Binder mutations at the surface of a Natronorubrum DUF7344 domain

The target was a DUF7344 domain-containing protein from Natronorubrum.

Target sequence: MGGTRITVDTIFELCRSRHRRLVLAKLSNRSRPMTVDELTAVLVEHERTQPSHSSSANESDRVALSLHHVHLPKLAAHDLIEYDRTDGYLEPTATFDRHESKITAVIDATESTFDTPRDCQ

Starting minibinder: SKELEKILKEMKEVLKELSKYLPEDSPALKEFRRRAKKLKKNIGDEEEAKKFLKAMKVFLELLKEEENQ

Backbone model:
């Protein structure tokens, strides 16, 4: 179960989603323990600050569902987090810690590439 | 402006270098090319072009470091 080697290209693909970038950035700040509820609140607040934000009554539920079913499983599949689906908890793995500087550099680069008004539509 | 034209030329060179490390159908290359094309059409957006050029250079350096390991 040792850490998996992860490439720059793989991290780039994980960072195509703004929500996955925010999750990875939050893990780098070592806010532990992490829950899906906490991440949902962070993501919803971040979306409210975006220039092209369009409010929705079910936004929080939609974000939580995408975390549970899309984003967190994808990060876990690449061994960057351990995700307890039943209790909604997650934490970074040794693989994440080993590659933290590469992950943060890719996050910064992808934010400059993907965070335009067009990408939020 | 002359500075924006210099930035756009440099973006083209960086994209050429990126293509040496990424597959032809790379989603990253596709996105970088799309953004560069949009910036070329939006005259006067010099500061955004500078930020984008810097980001591509960082990504290129990461790819180079990975290749050397």
């Amino acid at each position: 179960m040792g850490g998996t080697r992860i490439t720059v290209d793989t991290i780039f693909e994980l960072c195509r989603s703004r929500h996955r970038r925010l999750v990875l950035a939050k893990l780098s700040n070592r806010s532990r323990p992490m829950t899906v509820d906490e991440l949902t609140a962070v993501l919803v607040e971040h979306e409210r600050t975006q220039p092209s934000h369009s409010s929705s009554a079910n936004e929080s539920d939609r974000v939580a569902l995408s975390l549970h079913h899309v984003h967190l499983p994808k990060l876990a599949a690449h061994d960057l987090i351990e995700y307890d689906r039943t209790d909604g908890y997650l934490e970074p793995t040794a693989t994440f810690d080993r590659h933290e500087s590469k992950i943060t550099a890719v996050i910064d680069a992808t934010e400059s590439t993907f965070d335009t008004p067009r990408d939020c539509q | 402006s002359k500075e924006l034209e210099k930035i756009l030329k440099e973006m083209k060179e960086v994209l050429k270098e990126l293509s040496k490390y990424l597959p032809e159908d790379s989603p990253a290359l596709k996105e970088f090319r799309r953004r560069a094309k949009k910036l070329k059409k939006n005259i006067g957006d010099e500061e955004e072009a500078k930020k984008f050029l810097k980001a591509m250079k960082v990504f290129l350096e990461l790819l180079k470091e990975e290749e050397n390991q």

No experimental measurements were used; all structures and binding effects are computational predictions.

1. Once Pro27→Val and Glu48→Lys were in the binder, predicted affinity was higher. In helix 2, Pro27 had only grazed target Phe12 and Glu13, whereas valine rested against target Arg16. In helix 3, Glu48 had brushed target Thr116, and lysine found no lasting partner. The new contact may have helped, but the two effects could not be separated. This mutant became the baseline.

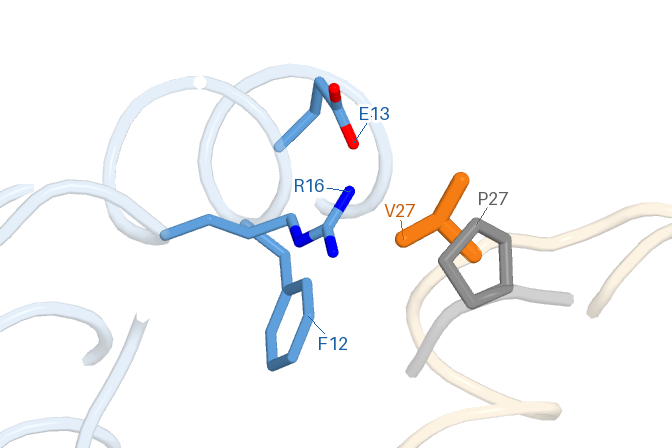
Pro27→Val near target Phe12, Glu13 and Arg16, with the old side chain gray, the new one orange and target residues blue. Throughout, dashed lines are the polar contacts of just the one model drawn; the text follows the consensus of the predictions, so the two can differ.

2. With Leu22→Val and Ala55→Pro, the modelled complex stayed about as stable as before. Loop residue 22 still touched target Asp9, and residue 55, in helix 3, still touched target Ala109. Elsewhere, gains such as binder Phe59 reaching target Asp9 perhaps offset losses such as the salt bridge from binder Glu31 to target Arg16. Neither mutation was kept.

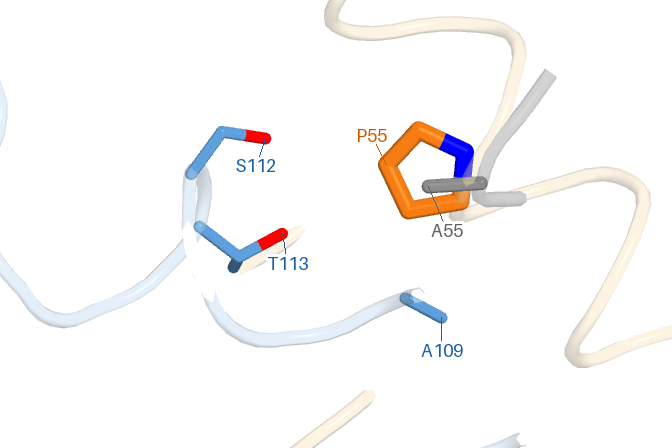
Ala55→Pro beside target Ala109, Ser112 and Thr113.

3. The mutant carrying Leu22→Met, Glu31→Leu, Phe32→Leu and Arg35→Lys was predicted to bind far worse. Glu31 had paired with target Arg16, and Phe32 had lain against target Phe12 and Phe114. Leucine offers neither a charge nor a ring, but no reliable binding arrangement emerged, so the cause remained uncertain. The baseline stood.

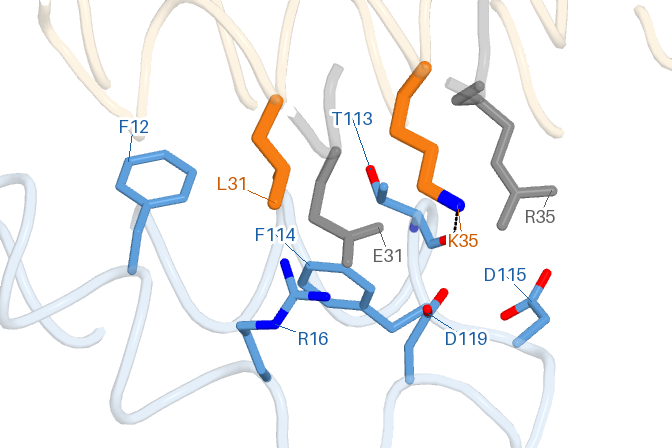
Arg35→Lys and Glu31→Leu near target Phe12, Arg16, Thr113 and Phe114.

4. The effect of Arg35→Tyr and Glu67→Ala was to raise predicted affinity. Arg35, in helix 2, had only skimmed target Thr113 and Phe114; tyrosine settled against Thr113, and binder Val27 also reached target Glu13. Residue 67 made no stable contact in either form. A broad ring plausibly suited this uncharged patch better than a flexible, charged chain, though it was not tested alone. Both mutations entered the baseline.

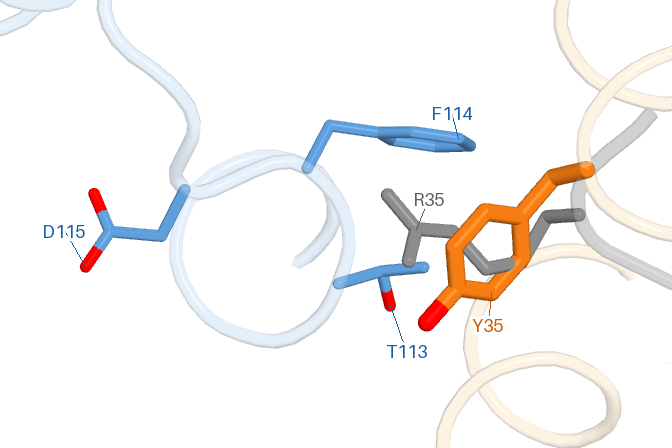
Arg35→Tyr beside target Thr113, Phe114 and Asp115.

5. What Phe32→Leu, Phe59→Pro, Leu62→Ala and Glu66→Asp did to predicted binding was weaken it greatly. Binder Phe59, Leu62 and Glu66, on successive turns of helix 3, had all leaned on target Val8. Their shorter replacements lost that packing and the binder moved, although Asp66 kept a hydrogen bond to the Val8 backbone and a salt bridge to target Lys102. Leu32 let go of target Phe12. Uncovering Val8 was probably costly, and proline may also have strained the helix. The mutant was dropped.

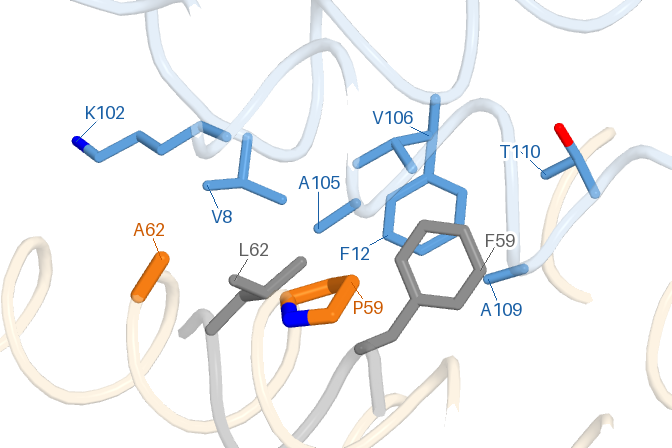
Phe59→Pro and Leu62→Ala near target Val8, Phe12, Lys102 and Ala105.

6. With Phe32→Tyr, Phe52→Gln, Leu62→Lys and Glu66→Asp introduced, computed affinity fell steeply. Residues 32 and 52 both lost target Phe114, with Gln52 hydrogen-bonding to target Thr113 instead. Lys62 and Asp66 lost target Val8, while the salt bridge to target Lys102 survived. Polar contacts apparently could not make up for nonpolar packing lost at both ends of the site. The baseline was retained.

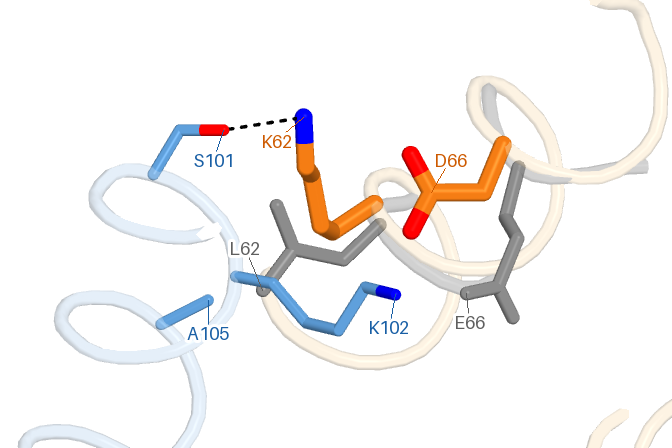
Glu66→Asp and Leu62→Lys near target Lys102 and Ala105, with the old binder overlaid on the new pose.

7. Once Phe32→Ile, Tyr35→Trp, Leu63→Gln and Glu66→Lys were in place, expected affinity was far lower. The binder repositioned, and the large Trp35 ring spread over target Phe12, Ala109, Thr110 and Phe114. However, Ile32 lost Phe114, Gln63 scarcely reached target Val8, and Lys66 kept none of the glutamate's contacts. The charge reversal may have been unfavorable near target Lys102. None of these mutations was carried forward.

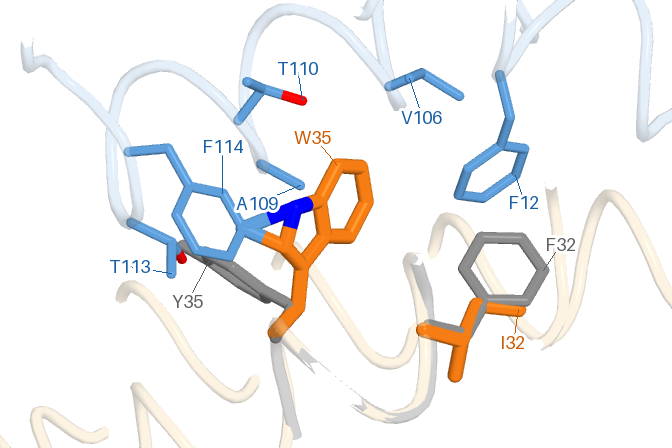
Tyr35→Trp and Phe32→Ile near target Phe12, Ala109, Thr110 and Phe114, with the old binder overlaid on the new pose.

8. Owing to Arg34→Met, Tyr35→Arg, Ala49→Gly and Phe59→Val, the modelled complex weakened sharply. Residues 34 and 49 stayed clear of the target, and Arg35 gained a salt bridge to target Asp115. Phe59 had spanned target Val8, Phe12 and Val106, but valine met only target Ala105, and the binder slid. Valine was probably too short to fill the ring's space. The baseline was unchanged.

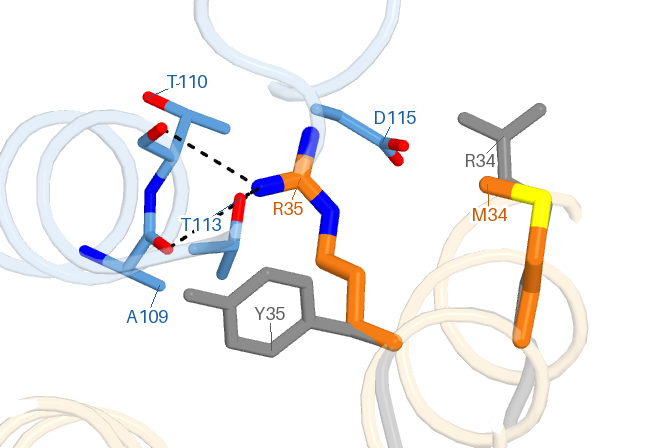
Tyr35→Arg and Arg34→Met near target Thr113 and Asp115, with the old binder overlaid on the new pose.

9. The Phe32→Ile, Val58→Ala mutant bound the target far worse in the prediction. Phe32 had touched target Phe12 and Phe114, while Val58 had lain at the fringe of target Ala105 and Ala109. Shrinking both may have loosened the packing of binder helices 2 and 3, but the complex was too uncertain to show this. The pair was discarded.

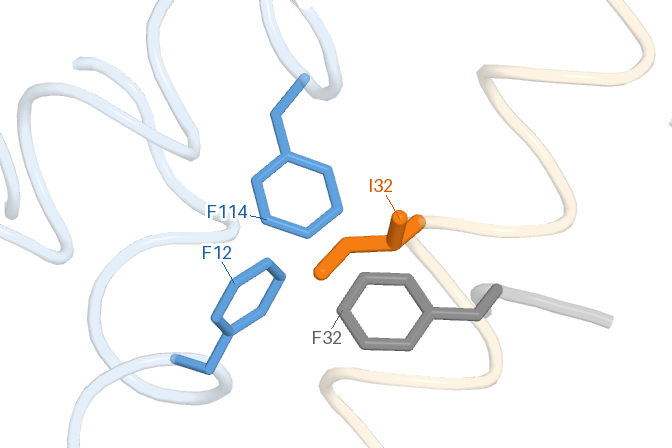
Phe32→Ile beside target Phe12 and Phe114.

10. The predicted effect of Val27→Arg, Ala28→Ile, Lys51→His and Glu66→His was a large drop in affinity. The binder could not be placed with confidence, leaving only the old contacts as clues. Arginine put a positive charge where Val27 had met target Arg16, isoleucine added bulk where Ala28 had met target Phe12, and histidine removed the acid facing target Lys102. Any of these could have contributed. The baseline remained.

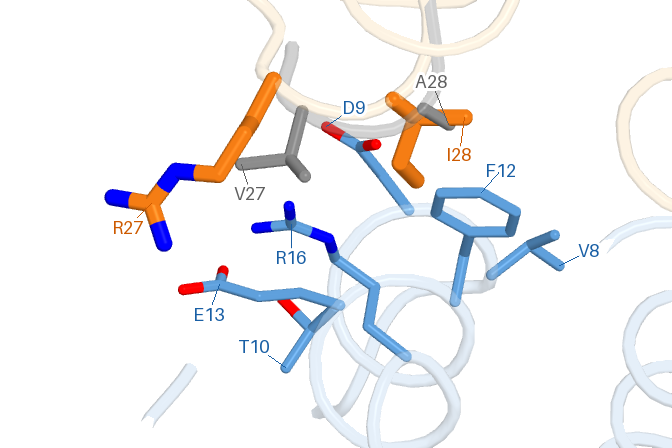
Val27→Arg and Ala28→Ile near target Phe12, Glu13 and Arg16, with the mutant overlaid on the baseline pose.

11. What Ser26→Leu, Glu31→Ile, Phe52→Met and Leu63→Val did was weaken computed binding severely. In the loop, Leu26 still touched target Asp9 but lacked the hydroxyl that had hydrogen-bonded to it. Ile31 touched target Arg16 without a salt bridge, Met52 lost target Phe114, and Val63 stayed on target Val8. Binder Leu22 and Tyr35 also lost contacts, so several losses may have added up. The mutant was set aside.

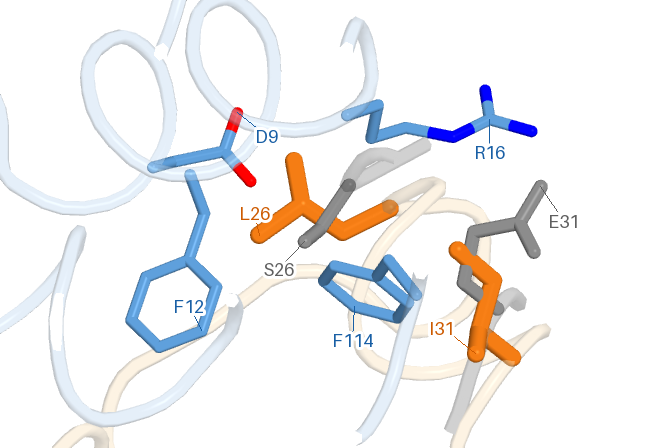
Glu31→Ile and Ser26→Leu near target Asp9, Phe12, Arg16 and Phe114.

12. With Phe59→Val and Glu66→Asp introduced, predicted affinity fell. Val59 again exchanged target Val8, Phe12 and Val106 for Ala105. Asp66, one methylene shorter than glutamate, reached target Lys102 but lost target Thr7 and Val8, including the backbone hydrogen bond. The binder shifted, suggesting that the two longer side chains had helped hold it in register. Neither mutation was adopted.

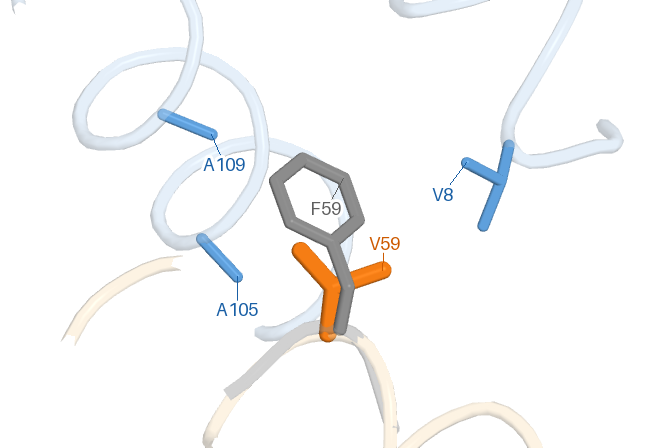
Phe59→Val near target Val8, Ala105 and Ala109, with the old binder overlaid on the new pose.

13. Once Ala28→Asn, Glu31→Asp, Phe52→Arg and Glu66→Arg were in the sequence, modelled affinity was much lower. No dependable complex was obtained. Polar groups had replaced nonpolar ones facing target Phe12 and Phe114, and a positive charge had replaced the partner of target Lys102. These were plausible liabilities, though none was isolated. The baseline was kept.

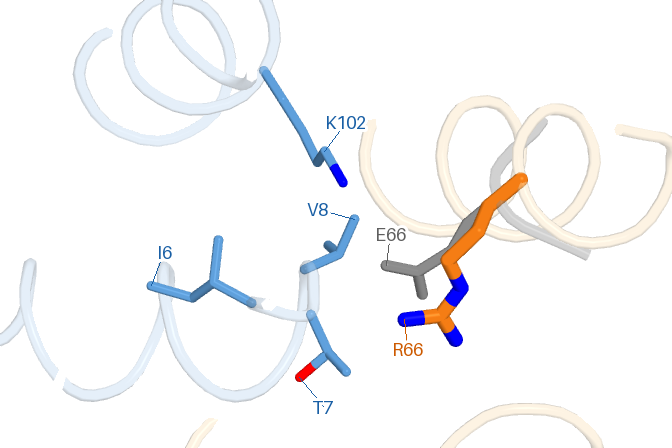
Glu66→Arg near target Thr7, Val8 and Lys102, with the mutant overlaid on the baseline pose.

14. Owing to Glu31→Asp, Phe32→Leu, Lys54→His and Ala55→Leu, the modelled complex strengthened. Ala55 had touched only target Ala109, whereas leucine extended among target Phe12, Ala109, Thr110, Thr113 and Phe114. Binder Lys51 also gained a backbone hydrogen bond with Thr113. Meanwhile, Asp31 hardly reached target Arg16, Leu32 withdrew from the target, and residue 54 remained uninvolved. Leu55 probably took over the nonpolar surface vacated by Phe32, which might explain why Leu32 was tolerated here. All four mutations passed together into the baseline.

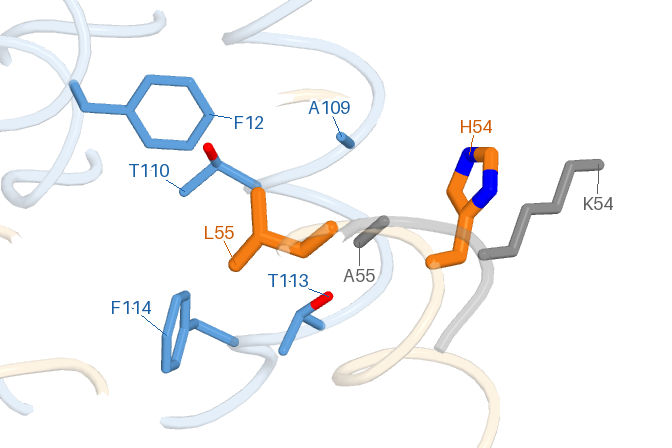
Ala55→Leu and Lys54→His near target Phe12, Ala109, Thr110, Thr113 and Phe114.

15. The Tyr35→Arg, Leu62→Gly mutant was expected to bind far worse. Arg35 kept the tyrosine's contact with target Phe114 and hydrogen-bonded to target Thr110, but Gly62 lost target Val8, and the binder adopted a different orientation. Glycine offers no side chain and tends to destabilize helices, making it a likely contributor, although the loss of tyrosine may also have mattered. The baseline stood.

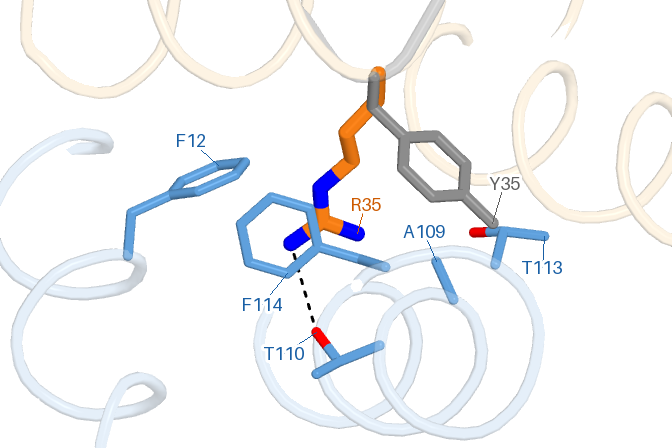
Tyr35→Arg near target Thr110, Thr113 and Phe114, with the old binder overlaid on the new pose.

16. The effect of Ser26→Ala and Glu66→Asp was to lower predicted affinity greatly. Ala26 could not hydrogen-bond to target Asp9. Asp66 formed a salt bridge with target Lys102 but gave up packing against target Thr7 and Val8 and the hydrogen bond to the Val8 backbone. Binder Asp31 also came close to the like-charged target Glu13. Two small truncations had thus removed directional bonds that probably positioned the binder. Neither was kept.

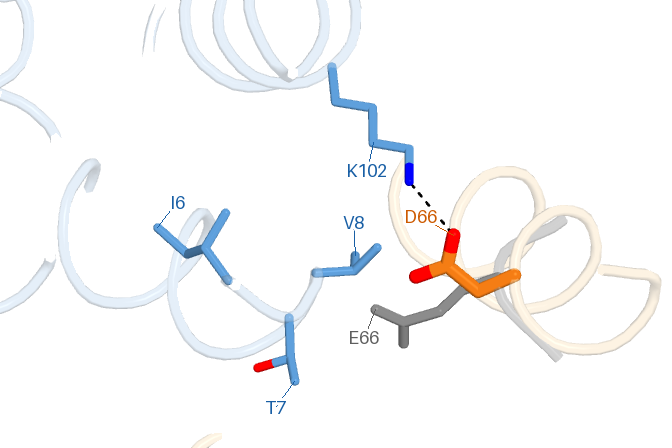
Glu66→Asp near target Ile6, Thr7, Val8 and Lys102.

The best design was mutant 14, predicted to bind far better than the starting minibinder, with a confidently modelled interface. It carried Pro27→Val, Glu31→Asp, Phe32→Leu, Arg35→Tyr, Glu48→Lys, Lys54→His, Ala55→Leu and Glu67→Ala.

Final sequence: SKELEKILKEMKEVLKELSKYLPEDSVALKDLRRYAKKLKKNIGDEEKAKKFLHLMKVFLELLKEEANQ

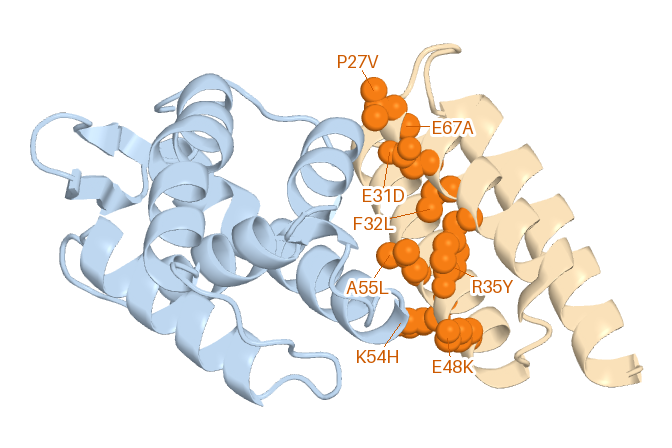
The final complex, with the target pale blue, the binder pale orange and side chains that differ from the start shown as orange spheres.

The predictions favored nonpolar coverage of two target patches, chiefly from binder helix 3, although no mutation was tested alone. Around target Phe12, Ala109, Thr113 and Phe114, they favored leucine at binder position 55, flanked by aromatic rings at 35 and 52, with a small Ala28 against Phe12. Around target Val8, they favored phenylalanine at 59 and leucines at 62 and 63.

At the edges, the preferred binder residues were serine at 26, hydrogen-bonding to target Asp9, valine at 27 beside target Glu13, and a full-length glutamate at 66, reaching the Val8 backbone. Salt bridges seemed less important: the one to target Arg16 was dispensable, and the one to target Lys102 never rescued an Asp66 mutant. The predictions argued against shrinking binder residues 59 or 62, making 28 larger or 52 polar, and shortening Glu66 or reversing its charge. Giving up Phe32 was tolerated only in the mutant that also carried Leu55.